# Designing an antibody Fv against a Clostridium helix-turn-helix domain-containing protein

Target sequence: MRILNIVENARKRLKLTQKNLAIKCRTRQSYISEIENYKRIPSKRLLLKLSKNLDLCPILIMQECLCRDCKIKEGCGIGKIIAKK

Starting heavy (HC) and light (LC) chains, each numbered sequentially: VH: EVQLLESGGGLVQPGGSLRLSCAASGLTGINYMLTWVRQAPGKGLEWVSGISGFQGRIYYADSVKGRFTISRDNSKNTLYLQMNSLRAEDTAVYYCAKAESRYMEFDYWGQGTLVTVSS VL: DIQMTQSPSSLSASVGDRVTITCRSSQGIDDNLAWYQQKPEKAPQSLIYAASRLASGVPSRFSGSGSGTDFTLTISNLQPEDFATYYCQQGYSYPLTFGGGTKVEIK

This is the structural model for those sequences.
């Protein structure tokens, strides 16, 4: 069972395809797919567009993108938050 | 600690109106949804409406669209549900609840306020 | 809209029993399923989120499993305080929807 990326969860809740979201963000569908699969982090421009279109604080989007594979989880307050999932 | 307290329930005739309030405290961050969930006597749970903490996006169940209006105080500490054109099937206990934004799990609930729509 | 179907609608069990409640969605919802416990005259309380994750303070005798369309709540070593009604809920898409509930009664 795969824990869904916060971007993917929010997109699906709004009944948007990756293509629909890419159009709204004026980017390529492949970029959305890469973000949802933890292959790429969003640029500042895309982060703000994702935040607006998905109703997600940009800090949470970046936390999702950067902290999933963080090697400094032990002793880090952010790591404890992620470990609850 | 998040605390939610509903008020404003009561007896109202069909076609009437009521305004429910939910006093919220202990809310931290902005990535949550404040919601109304109702339960008719002896029945299951039905999600009614929600408003997001981040951008104030609003969602309604089809059963209440056009009749109910969810809103939030400028202070962001009080949630409202304006209920107009009330019907007998709107009779329920109305809960204020906080939804976690990733999974839309209702992690905190108020005690509920009873709305009875009856002639 | 995603319909959530719970089974059984009620069951009787004894203290110490292992009980299983199922929830089926009308379409795939990934792991976006929560379980709630509701006692008479009380608000529901969160038990499980993300299909299998225990909410804070929930005893480990509660467990959830499943993904996609078929989900299970299991209560091992049933205790007197576990006699309640249980609801599943999908958070996959709006409108958010609940199962019809399962009442667990003392035998």
């Amino acid at each position: 069972m795969r824990i869904l990326n916060i971007v993917e969860n929010a997109r699906k809740r709004l009944k948007l395809t990756q293509k629909n979201l890419a159009i709204k963000c004026r980017t390529r569908q492949s970029y959305i797919s890469e973000i949802e699969n933890y292959k790429r982090i969003p640029s500042k421009r895309l982060l703000l567009k994702l935040s607006k279109n998905l109703d997600l604080c940009p800090i949470l989007i970046m936390q999702e993108c950067l902290c999933r594979d963080c090697k400094i989880k032990e002793g880090c307050g952010i790591g404890k938050i992620i470990a609850k999932k | 600690e998040v605390q939610l307290l509903e008020s404003g329930g009561g007896l109202v005739q069909p076609g009437g109106s009521l305004r429910l309030s939910c006093a919220a405290s202990g809310l931290t961050g902005i990535n949550y949804m404040l919601t109304w969930v109702r339960q008719a006597p002896g029945k299951g749970l039905e999600w009614v409406s929600g408003i997001s903490g981040f951008q104030g996006r609003i969602y309604y169940a089809d059963s209440v669209k056009g009749r109910f209006t969810i809103s939030r105080d400028n202070s962001k500490n009080t949630l409202y549900l304006q209920m107009n054109s009330l019907r007998a099937e709107d009779t329920a206990v109305y809960y204020c609840a906080k939804a976690e934004s990733r999974y839309m799990e209702f992690d905190y609930w108020g005690q509920g306020t009873l709305v009875t729509v009856s002639s | 809209d995603i319909q959530m179907t719970q089974s059984p609608s009620s069951l009787s069990a004894s203290v110490g029993d292992r009980v299983t409640i199922t929830c089926r969605s009308s379409q795939g919802i990934d792991d976006n399923l929560a379980w709630y416990q509701q006692k008479p005259e009380k608000a529901p309380q969160s038990l499980i989120y993300a299909a299998s994750r225990l909410a804070s303070g929930v005893p480990s005798r509660f467990s959830g499993s499943g993904s996609g369309t078929d989900f299970t709540l299991t209560i091992s070593n049933l205790q007197p305080e576990d006699f309640a009604t249980y609801y599943c809920q999908q958070g996959y898409s709006y409108p958010l929807t609940f199962g019809g509930g399962t009442k667990v009664e003392i035998k």

None of these binders has been made or tested; all structures and binding effects are predictions.

## Round 1

Q: Is the target predicted to be bound less tightly after HC F54Y + LC D30P + LC Y92W?

A: Yes, less tightly. HC F54 packed on target residues 55–58, LC D30 paired with target K12, and LC Y92 packed on that lysine. The variant cannot be placed reliably, leaving the cause unclear.

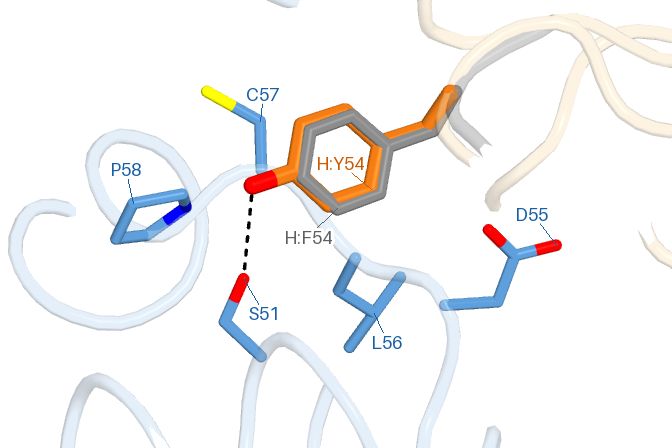
HC F54Y near target D55–P58, with the old side chain gray, the new one orange and target residues blue. Here and below, any dashes link polar atoms that lie close in one sampled model; only those that persist from model to model count as bonds in the text.

## Round 2

Q: What does HC R102Y + LC D31I do to the complex's predicted strength?

A: Strengthens it. HC Y102 trades a salt bridge to target E64 for a hydrogen bond and adds contacts with N9 and K85. LC residue 31 shifts from target M1 to R2 and L4, whose greasy side chain should suit isoleucine. Both changes carry forward.

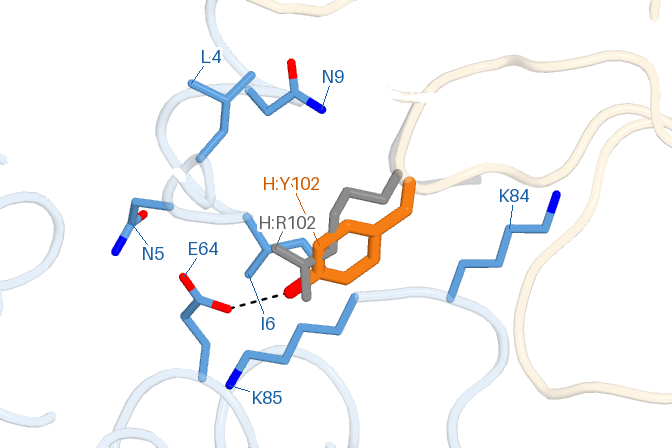
HC R102Y near target I6, N9, E64 and K85.

## Round 3

Q: Which direction does predicted binding move with HC I30Q + LC R53D + LC G91D?

A: Downward. HC Q30 gives up packing on target C57 and L60, while LC D53 loses a hydrogen bond to target K85 and only grazes M1. These losses seem to outweigh LC D91's new salt bridge with target R13.

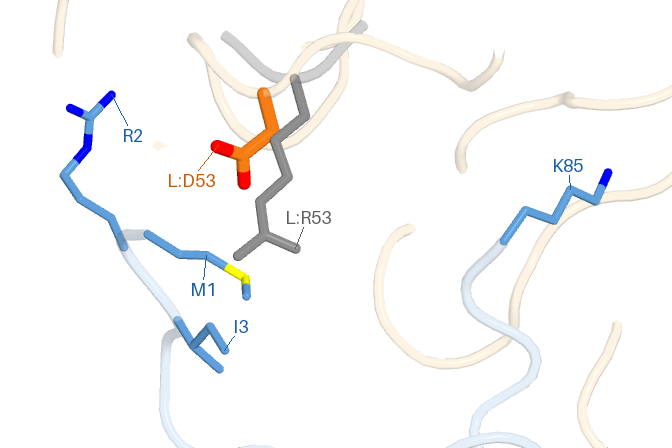
LC R53D near target M1, R2 and K85.

## Round 4

Q: How does predicted binding shift, if at all, with HC F54M + HC Y59F + LC Y94R?

A: It shifts sharply downward. The original rings packed on target D55–P58, L14 and R13. No trustworthy pose emerges, though LC R94 might be repelled by target R13 and K15.

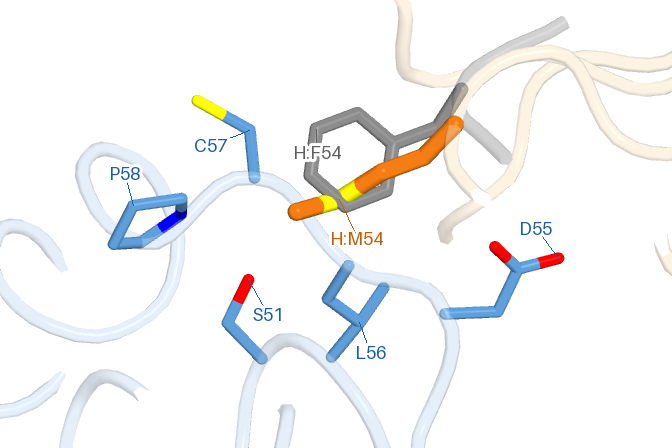
HC F54M near target D55–P58.

## Round 5

Q: Is LC Y92N a predicted gain, loss or neutral for binding?

A: Neutral. Tyrosine packed on target K12 and formed a backbone hydrogen bond with R13. Asparagine only brushes both, suggesting that the ring is dispensable.

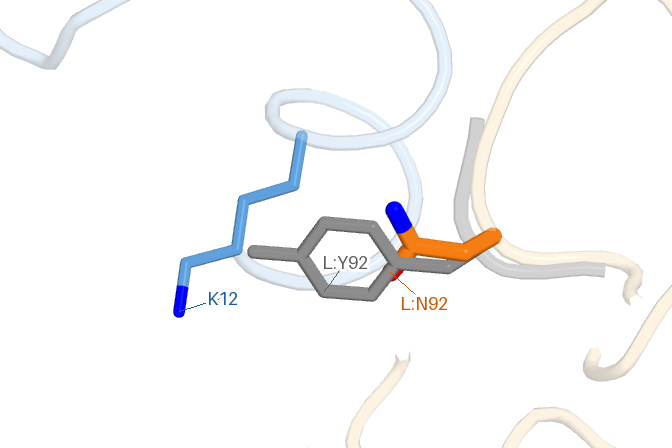
LC Y92N beside target K12.

## Round 6

Q: Should we expect looser binding after LC Y92M?

A: No, it stays about equally tight. Methionine's flexible side chain preserves packing on target K12, and the backbone bond to R13 disappears without evident cost.

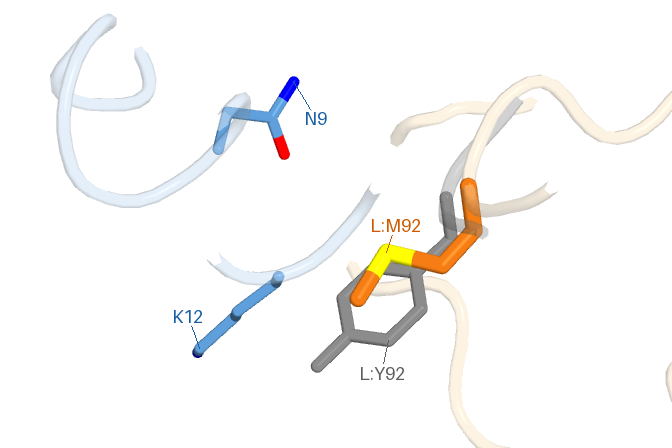
LC Y92M near target N9 and K12.

## Round 7

Q: What does HC N31T + LC Y94H do to the complex's predicted strength?

A: Weakens it greatly. HC N31 hydrogen-bonded to the target backbone at D55 and C57, and LC Y94 lay against target R13 and L14. Smaller replacements may fall short, but there is no dependable pose to check.

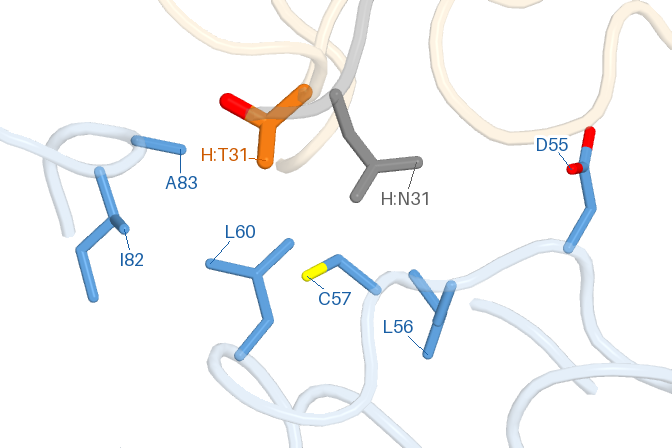
HC N31T near target D55, C57 and L60.

## Round 8

Q: Where does predicted binding go with HC Y102F + LC I31A?

A: It stays roughly flat. HC F102 loses the hydrogen bond to target E64 but still packs on I6 and bonds through its backbone to N9 and R13. LC A31 touches target M1 instead of R2 and L4. Neither the hydroxyl nor the isoleucine appears essential.

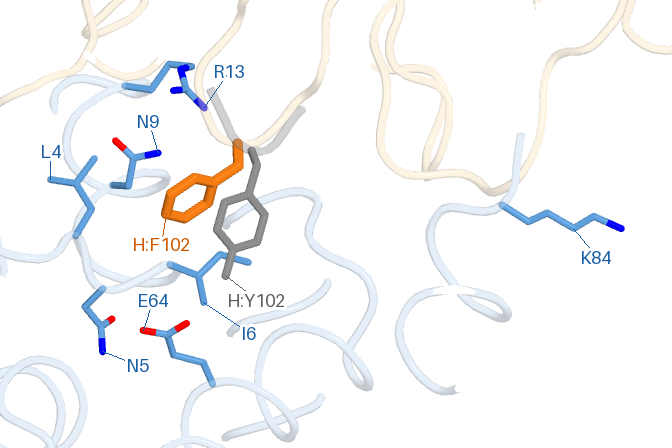
HC Y102F near target I6, N9, R13 and E64.

## Round 9

Q: How does predicted binding shift with HC S52I + HC E105D?

A: It shifts downward. HC I52 packs on target D55 but cannot hydrogen-bond as serine did, and the shorter HC D105 loses a salt bridge with target K84. New bonds from HC R57 and Y59 to D55 apparently fail to compensate.

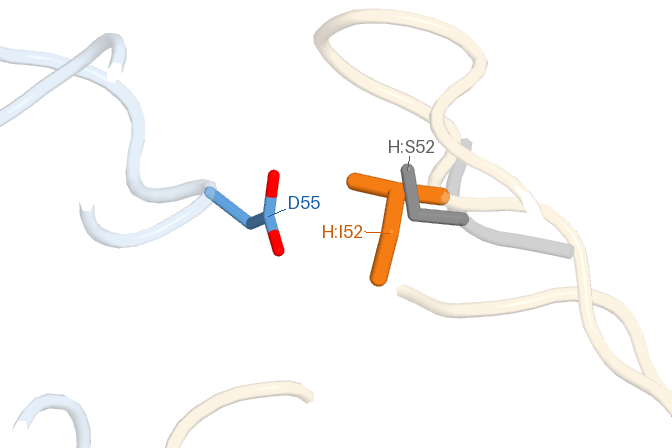
HC S52I beside target D55.

## Round 10

Q: Is LC G91D alone a predicted gain, loss or neutral for binding?

A: Gain. Aspartate keeps the backbone hydrogen bond to target R13 and adds a salt bridge with it, the likely benefit. This points to the other two changes as the trouble in round 3. LC D91 joins the best design so far.

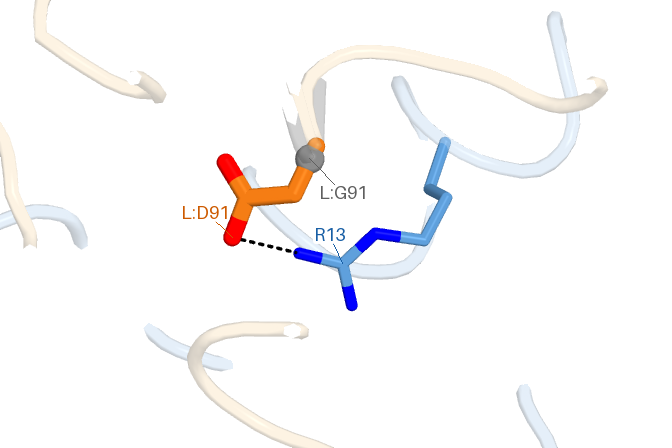
LC G91D beside target R13.

## Round 11

Q: Is binding predicted to loosen after HC I30V + LC Y92E + LC S93A?

A: No, it is about as tight. LC E92 gains a salt bridge with target K12, while HC V30 recedes from target C57 and LC A93 keeps target K15 but leaves R13. These effects may cancel, or each may be small.

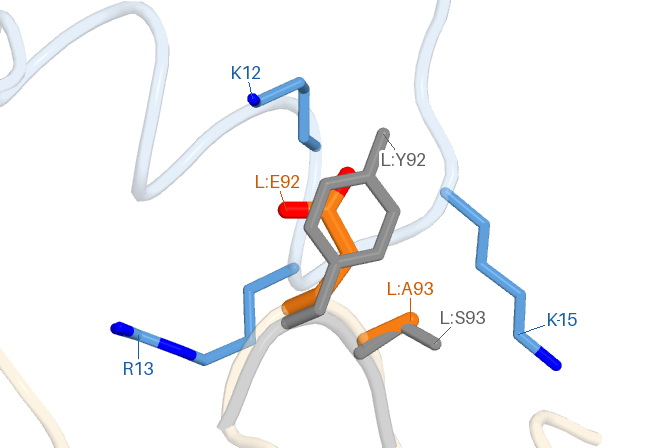
LC S93A + LC Y92E near target K12, R13 and K15.

## Round 12

Q: What does HC E100P + LC Y92E do to the complex's predicted strength?

A: Weakens it. LC E92 again pairs with target K12. HC P100 packs on target K84, but HC D107 loses its salt bridge there. Since E92 was tolerated in round 11, the likelier cause is proline constraining HC CDR3.

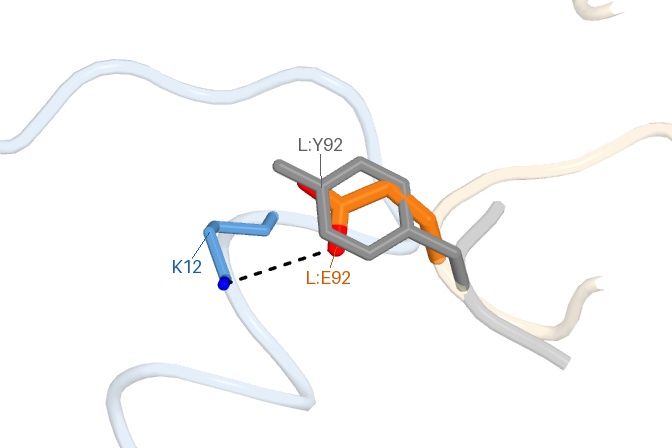
LC Y92E beside target K12.

## Round 13

Q: Which direction does predicted binding move with HC I30V + HC Y103F + LC D91S?

A: Nowhere much. HC V30 scarcely reaches target C57, HC F103 moves from target K85 to K84, and LC S91 keeps only the backbone bond to target R13. The contacts do not explain why losing that salt bridge costs so little here.

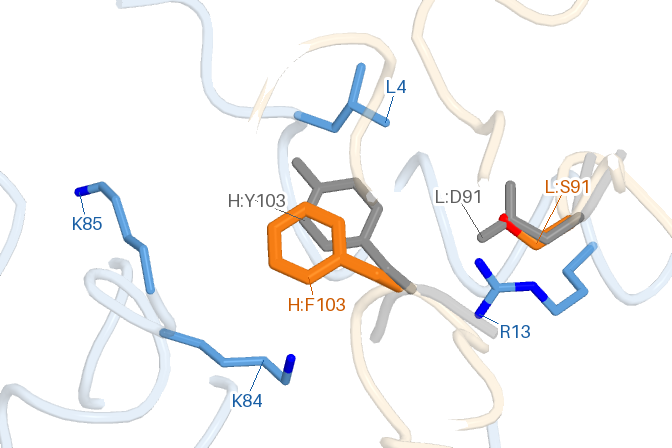
HC Y103F + LC D91S near target R13, K84 and K85.

## Round 14

Q: How does predicted binding shift with HC Y103D + LC N32Y?

A: It shifts far downward. HC D103 abandons packing on target K85, and LC Y32 replaces a hydrogen bond to target N9 with packing on L4 and N9. Either the lost ring or the added bulk could be responsible.

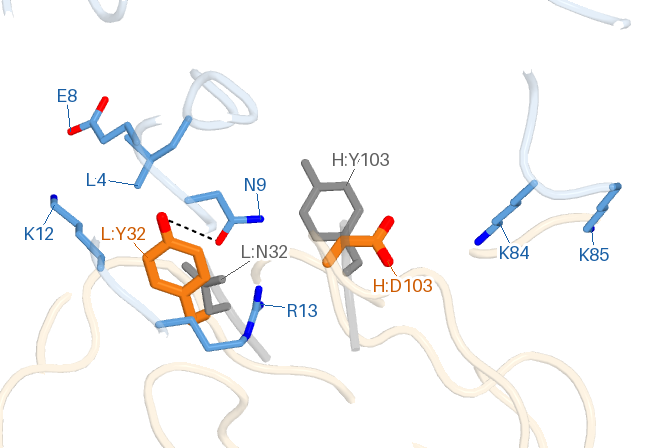
LC N32Y + HC Y103D near target L4, N9 and K85.

## Round 15

Q: Is HC I30V + HC E105Y + LC S93A a predicted gain, loss or neutral for binding?

A: Gain. Yet HC V30 hardly meets target C57, HC Y105 forfeits the salt bridge to target K84, and LC A93 retains only target K15. Elsewhere, HC Y59 bonds to target D55 and HC Y103 packs on target L4, so the benefit may be indirect. The lost bridge makes HC S52I the stronger suspect in round 9. All three changes carry forward.

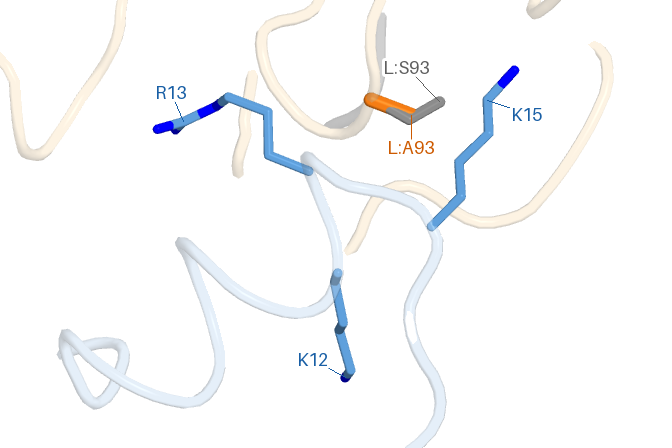
LC S93A near target K12, R13 and K15.

## Round 16

Q: Is the target predicted to be bound less tightly after HC F54Y + HC Y102Q + LC D91S?

A: Yes, less tightly. HC Y54 keeps its packing and adds a hydrogen bond to target S51. However, HC Q102 loses hydrogen bonds to target L4, N9 and R13, and LC S91 drops the R13 salt bridge. A looser hold on R13 is a plausible cause.

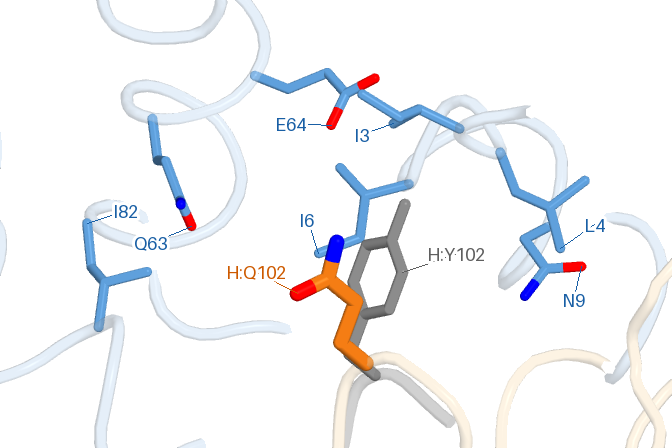
HC Y102Q near target L4, I6, N9 and E64.

## Round 17

Q: What does HC S52H do to the complex's predicted strength?

A: Weakens it greatly. Histidine packs on target D55 in place of serine's hydrogen bond, and HC Y59 also loses its bond to D55. As with isoleucine, a larger side chain seems to fit poorly.

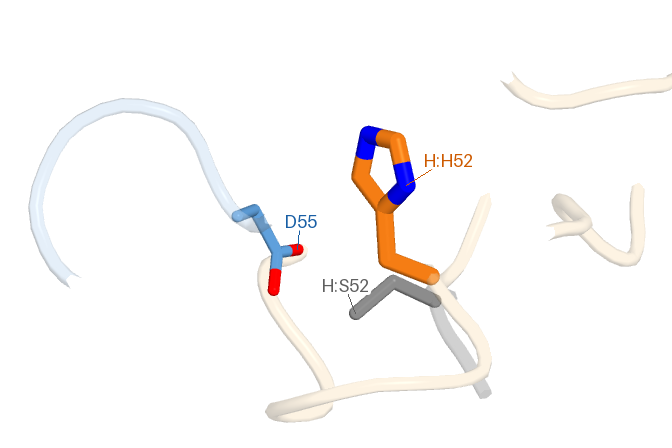
HC S52H beside target D55.

## The final design

The best design, from round 15, carries HC I30V + R102Y + E105Y and LC D31I + G91D + S93A. It is predicted to bind far better than the start, with moderate confidence in the modelled interface.

Final sequences: VH: EVQLLESGGGLVQPGGSLRLSCAASGLTGVNYMLTWVRQAPGKGLEWVSGISGFQGRIYYADSVKGRFTISRDNSKNTLYLQMNSLRAEDTAVYYCAKAESYYMYFDYWGQGTLVTVSS VL: DIQMTQSPSSLSASVGDRVTITCRSSQGIDINLAWYQQKPEKAPQSLIYAASRLASGVPSRFSGSGSGTDFTLTISNLQPEDFATYYCQQDYAYPLTFGGGTKVEIK

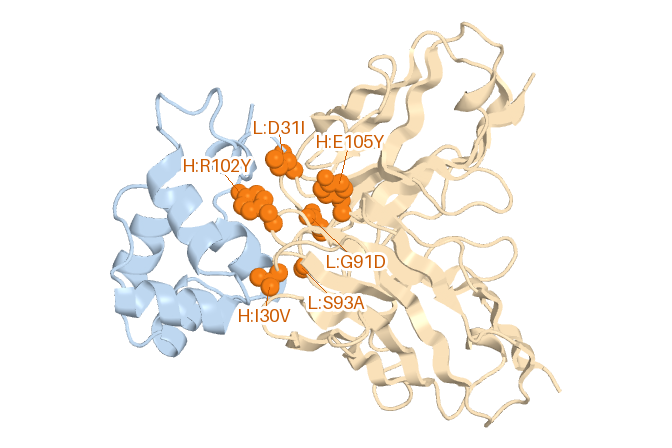
The final complex, with the target pale blue, the binder pale orange and side chains differing from the start as orange spheres.

## What this target wants

The predictions favor surrounding target R13 with backbone hydrogen bonds from HC 101–102 and LC 91, 92 and 94, packing from HC M104 and LC Y94, and preferably an aspartate at LC 91. At target D55, they favor a small hydrogen-bonding serine at HC 52, supported by HC Q55 and Y59, with HC F54 covering the adjoining loop. Aromatic rings suit HC 102, against target I6, and HC 103, near target K84 and K85. LC 92 tolerates varied side chains.

The clearest thing to avoid is bulk at HC 52. Proline at HC 100, glutamine at HC 102, aspartate at HC 103 and replacements of HC N31, HC F54, LC N32 or LC Y94 also accompanied weaker predicted binding, though only in combination with other changes.